# Mutating a minibinder against a bacterial HPt domain

The surface that this binder covers, on a bacterial HPt domain-containing protein, is almost entirely helical. It is rich in acidic side chains, which lie among aromatic rings, small aliphatic groups and a few basic residues.

Target sequence: MTVDQLQKHIDKIEASYEFFLAYAAQGVTGDREPNGELMGFLEATEEALVFLDEDLEVVMESLESSSEFLALADVVRQDAHKTRAAVTLVKVQPAISSQLIDNLNASIHFRALLTDLFLLDEAMKTSIKEETV

Starting binder, 81 residues: SSKRLEEIAAILLKLLNEFKKNSDKDEQEAIDEFIPPLEELLKRIANDPVDDDRDTRRIFIKFLMRAWPLLRRIRRDNESQ

All structures here, and all judgments of whether a mutation helps, harms or preserves binding, are computed rather than measured. Each mutant is made from the best design so far, the incumbent, and compared with it. Mutations are always in the binder, and target residues are identified as such. The starting design has no reliably predicted position on the target, so its contacts cannot be assigned.

## R58V and I61H

According to the prediction, this mutant binds the target worse than the starting design. In helix 3, a positive charge gives way to a short, branched valine, and a hydrophobic isoleucine to a more polar histidine. Neither design docks reliably, so contacts cannot explain the result. Both mutations are dropped.

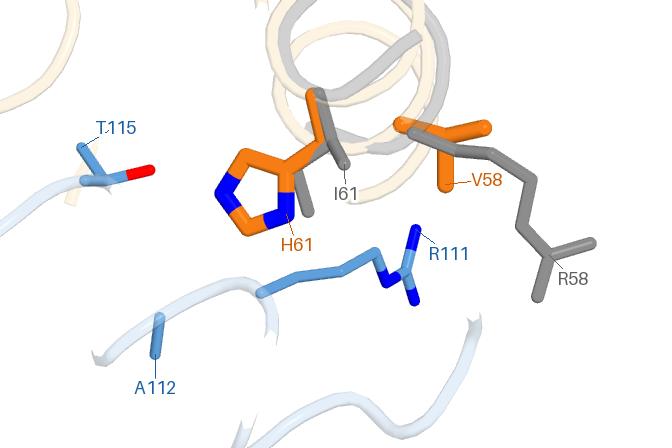
R58V and I61H near target R111, A112 and T115, with the old binder laid onto the new pose, old side chains in gray, new ones in orange and target residues in blue. Dashes in these pictures mark polar contacts in a single prediction; the text follows the consensus of the predictions, so the two can differ.

## R58K, M65D and R72K

Together these mutations are a predicted loss for binding. The lysines preserve charge on helix 3, whereas M65D turns a flexible hydrophobic side chain into a short acid. Aspartate is costly to bury, but without a dependable complex that explanation is conjecture. The starting design stays.

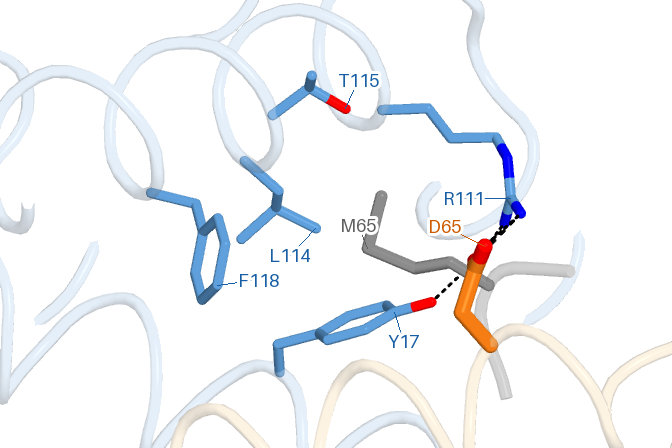
M65D with target Y17, R111, L114, T115 and F118.

## R4L, I11L and R57Y

Modelled with the target, this mutant appears to be a weaker binder than the incumbent. It removes positive charges from helices 1 and 3 and shifts a side-chain branch at position 11. Its placement remains too uncertain to suggest a cause, and it is discarded.

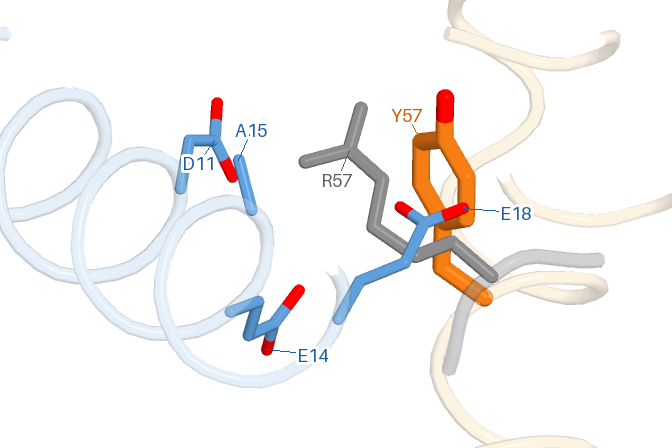
R57Y with target D11, E14, A15 and E18.

## L64P and R75F

This pair leaves the binder's computed hold on the target looser. Both mutations lie in helix 3. Proline lacks the amide hydrogen needed for helical hydrogen bonding, so L64P may distort the helix, although its effect cannot be separated from that of R75F. No reliable pose emerges, and neither is kept.

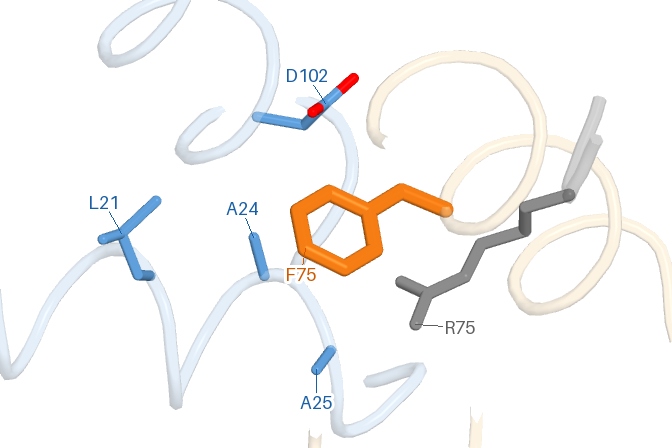
R75F near target L21, A24, A25 and D102, with the old binder superimposed on the new pose.

## L5W, W68Y and P69Y

The prediction has this mutant binding worse than the incumbent. It adds a bulky ring to helix 1 and places adjacent tyrosines in helix 3. The complex is again too uncertain to interpret, and the starting design remains.

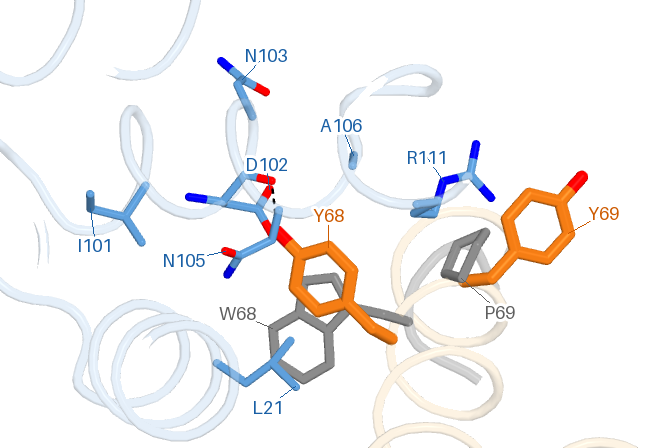
W68Y and P69Y with target residues including L21, D102, A106 and R111.

## P69L

P69L is a large predicted gain for binding. The binder now takes a well-defined position, with L69 of helix 3 resting against target R111, whose long aliphatic stem can accommodate a hydrophobic neighbour. Leucine plausibly both regularizes the helix and supplies packing. The previous mutant also removed this proline, so removal does not guarantee a gain: either tyrosine fits less well or its companion mutations masked the benefit. The P69L mutant becomes the incumbent.

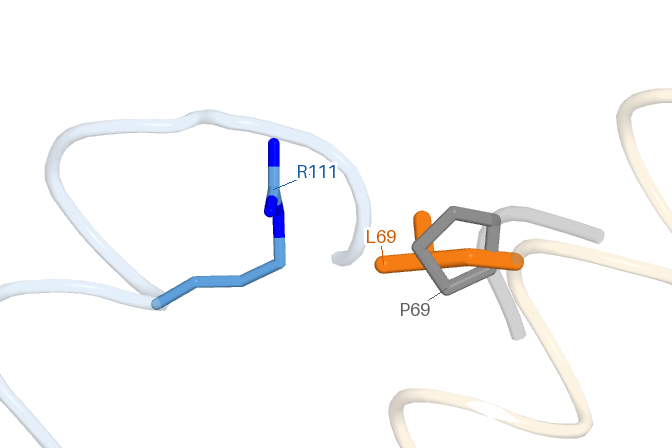
P69L beside target R111.

## S1G and I61L

In the modelled complex, this mutant looks a much stronger binder. Position 1 hydrogen-bonds to target E18 through the backbone both before and after, which requires no side chain. In helix 3, I61 lay against target E14, E18 and F118, whereas L61 retains only E18. Nearby, binder M65 gains contact with target L114.

Leucine favors helices more than isoleucine does and may seat this one better, but the contacts do not explain so large a gain, and neither mutation is tested alone. Both are carried forward.

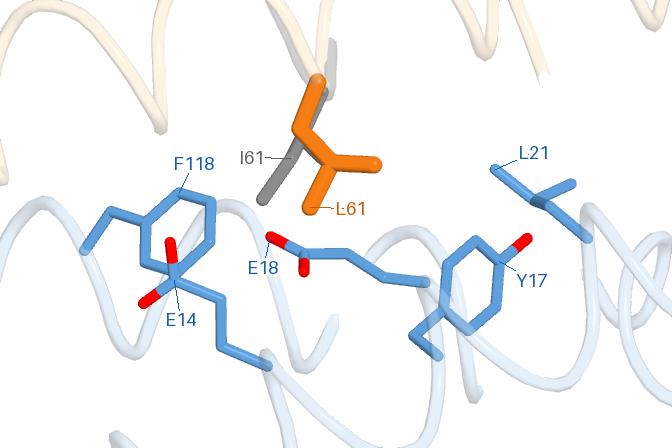
I61L with target E14, Y17, E18, L21 and F118.

## K62D

K62D leaves the predicted hold far looser than the incumbent's. K62, in helix 3, only grazes target F118. D62 makes no lasting contact, and binder M65 parts from target L114. A short carboxylate is probably a poor neighbour for an aromatic ring, and the charge reversal may also be unwelcome on this acidic surface. The mutation is dropped.

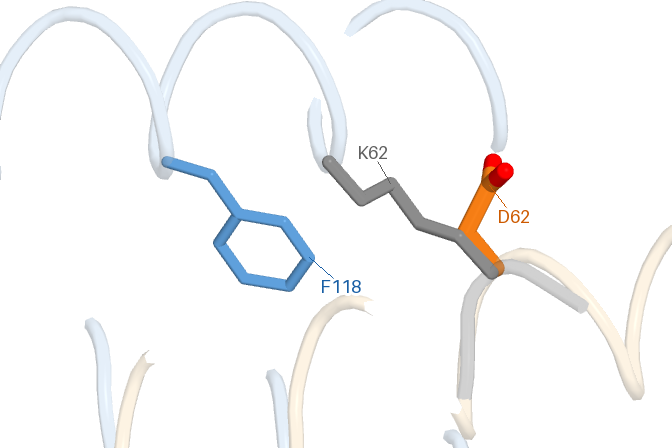
K62D beside target F118.

## K20R and R58H

According to the prediction, this mutant binds far worse than the incumbent. Position 20, in helix 1, has no persistent partner in either form. R58, in helix 3, forms salt bridges with target D11, E14 and D121 and lies against target F118. H58 keeps some packing and a hydrogen bond to target E14, but no salt bridges. Binder I11 and L15 also lose contact with target Q26, V28 and T29. Suspicion falls on R58H, though this pair cannot establish that. Neither is kept.

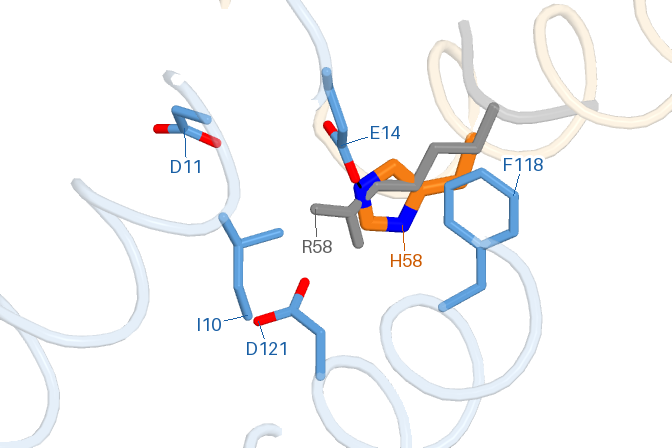
R58H with target I10, D11, E14, F118 and D121.

## K43D and D51V

These mutations are a large computed loss for binding. Neither position 43, in helix 2, nor position 51, in a loop, steadily touches the target before or after. Nevertheless, binder G1, I11 and L15 lose their respective contacts with target E18, Q26 and V28. The effect may be indirect, through the binder's fold or charge distribution. The incumbent stands.

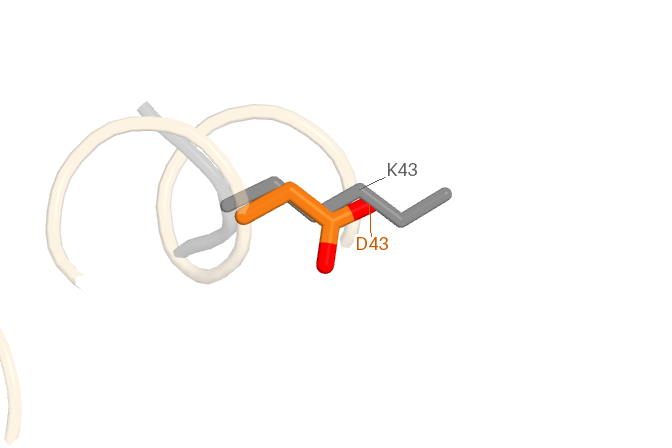
K43D, with no target residue close enough to be drawn.

## R58H

Modelled with the target, the R58H mutant appears a far weaker binder. The salt bridges to target D11, E14 and D121 vanish again, as do contacts made by binder I11 and L15. A new salt bridge from binder R4 to target E37 does not compensate.

R58H is thus sufficient for a large loss without K20R. Histidine is shorter than arginine and mostly uncharged at neutral pH, so it probably cannot satisfy the clustered acids. R58 stays.

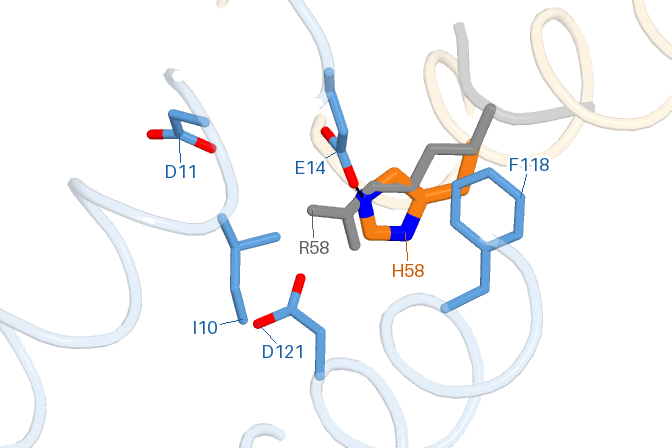
R58H among target I10, D11, E14, F118 and D121.

## L5Q, K62L and W68S

These mutations leave the modelled hold tighter than the incumbent's. In helix 1, Q5 preserves leucine's packing against target E18 and adds a hydrogen bond to it. In helix 3, L62 settles against target T115 and F118, where lysine only brushed the ring. W68 had contacted target L21, D102, N105 and A106, with a hydrogen bond to D102, whereas the small S68 scarcely reaches the target.

Binder L61 and L69 gain target Y17 and A106 respectively, while other contacts disappear, including the salt bridge from binder R57 to target E14. A benefit from hydrophobic packing at 62 would agree with the K62D result, but the credit belongs to the set. All three enter the incumbent.

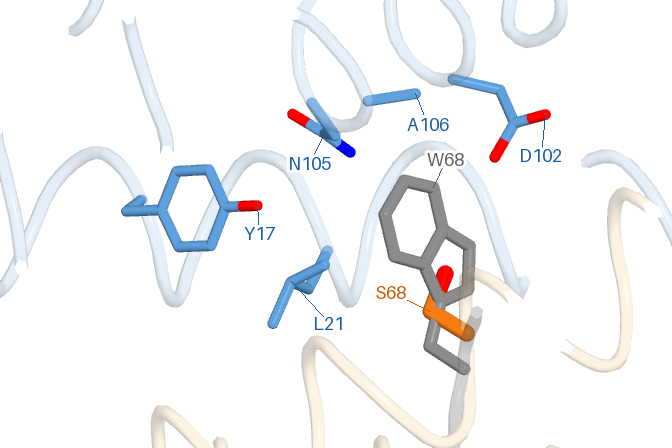
W68S with target Y17, L21, D102, N105 and A106.

## L12F

The L12F mutant is predicted to bind worse than the incumbent. L12, in helix 1, has no regular target partner, whereas F12 reaches target L21 and A25. Binder K14 also gains a salt bridge to target D31, but binder R4 loses its packing against target E18 and F19. The larger ring may shift helix 1, so that new contacts come at the expense of existing ones. L12 is retained.

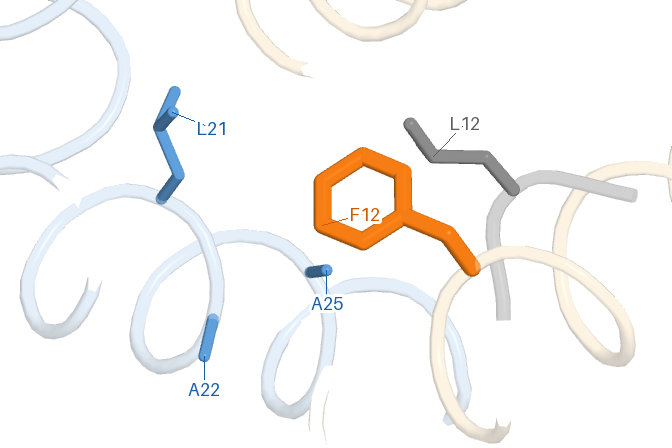
L12F with target L21, A22 and A25.

## R54E

R54E is a large loss for predicted binding. R54, in helix 3, lies against target K125 despite their like charges. E54 turns this into a salt bridge and hydrogen-bonds to target Q7, but it also sits close to target D11, E14 and D121. Repulsion from these acids probably outweighs the new pairing, which shows why a charge must be judged against its whole neighbourhood. Binder I11 and L15 lose contacts too, and the mutation is rejected.

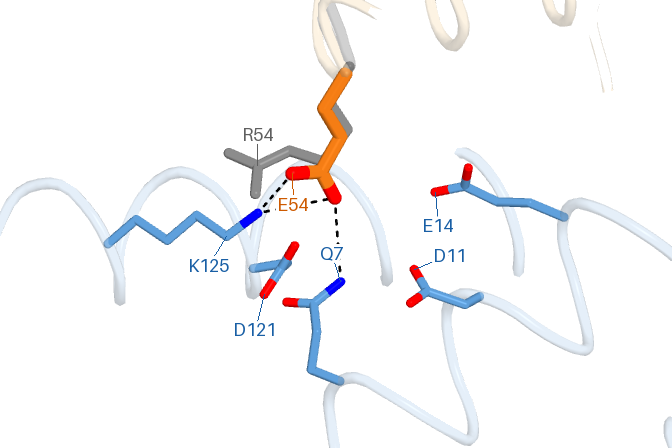
R54E with target Q7, D11, E14, D121 and K125.

## R57K and R58H

In the model, this helix 3 mutant emerges as a much weaker binder. Position 57 exchanges a salt bridge with target E18 for one with target E14. H58 touches target F118 and D121 but loses arginine's salt bridges to target E14 and D121. A neighbouring lysine apparently cannot replace them, and the incumbent is unchanged.

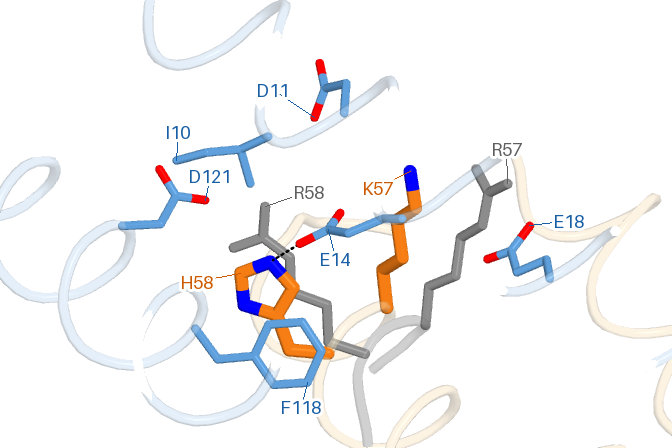
R57K and R58H with target residues including D11, E14, E18, F118 and D121.

## L62Q and R72Y

This pair loosens the predicted hold on the target. Q62 still meets target F118 but loses target T115. Farther along helix 3, Y72 preserves packing against target D102 and A106 and a hydrogen bond to target N103. It cannot form arginine's salt bridge with target D102, which pairs with binder R75 instead. Either poorer packing at 62 or the ring at 72 could be responsible, and neither mutation is kept.

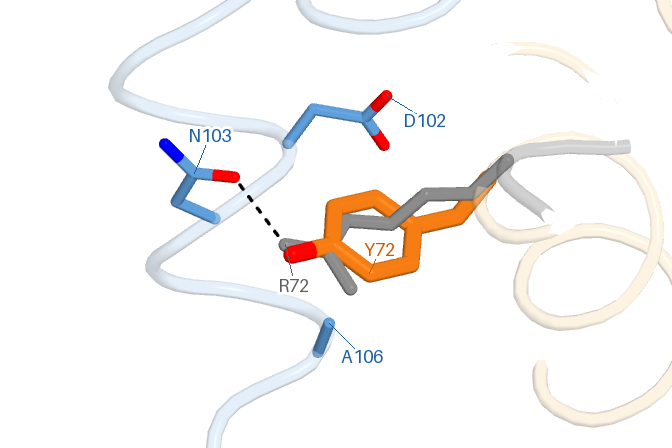
R72Y with target D102, N103 and A106.

## E7R, R57K and R72Q

According to the prediction, this mutant binds about as well as the incumbent. E7, in helix 1, hydrogen-bonds to target Q26 but lies near the like charge of target E33. R7 gives up both interactions and only skims the surface. K57 loses the salt bridge to target E18, while Q72 replaces the salt bridge to target D102 with hydrogen bonds, reaching its backbone as well. These effects may cancel, or each may be small. The incumbent stays.

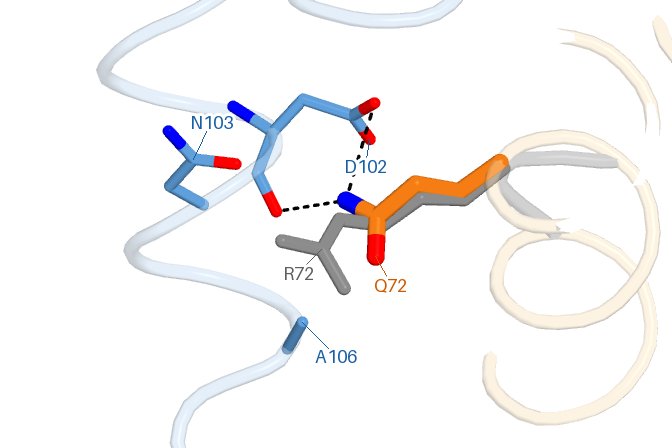
R72Q with target D102, N103 and A106.

## L12F and R58H

The combination is a large predicted loss for binding. F12 reaches target L21, A22 and A25, while binder R4 again leaves target E18 and F19. H58 hydrogen-bonds to target E14 but forms no salt bridges. Each mutation was unfavorable alone, and the added packing on helix 1 does not appear to offset the missing charge on helix 3. Both are discarded.

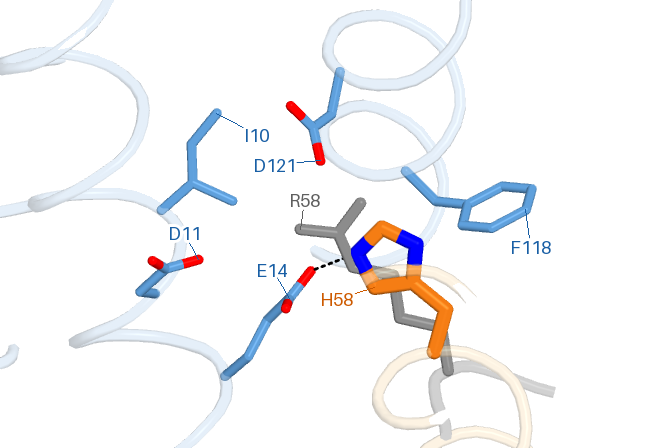
R58H beside target I10, D11, E14, F118 and D121.

## The design with S1G, L5Q, I61L, K62L, W68S and P69L

The best design overall carries these six mutations. It is predicted to bind far better than the starting design, through a confidently modelled interface.

Final sequence: GSKRQEEIAAILLKLLNEFKKNSDKDEQEAIDEFIPPLEELLKRIANDPVDDDRDTRRIFLLFLMRASLLLRRIRRDNESQ

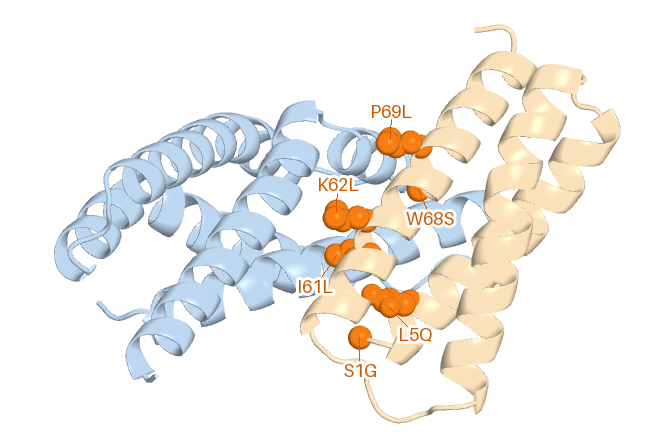
The whole final complex, with the target in pale blue, the binder in pale orange and side chains that differ from the start as orange spheres.

The predictions favor a helix 3 that presents positive charge followed by a hydrophobic stripe. R58 has the clearest support among the charges, pairing with target E14 and D121 while lying against target F118. Arginine is also much preferred to glutamate at 54, and R57 pairs with target E18. Along the stripe, L61, L62, M65 and L69 cover target Y17, F118, T115, R111 and A106, with leucine in place of proline at 69 the only gain traced to a single mutation. Position 68 can be small. R72 engages target D102 and N103, although glutamine is tolerated there alongside other mutations.

Helix 1 supplies the other side of the modelled interface. R4 and Q5 meet target E18, the glutamine through a hydrogen bond, while the aliphatic I8, I11 and L15 follow the target helix from E18 to T29.

The predictions argue against histidine at 58, acidic replacements at 54 and 62, phenylalanine at 12, and the K43D and D51V pair outside the interface. They favor long, positively charged side chains facing the target's clustered acids and medium-sized hydrophobic ones over the adjoining patch.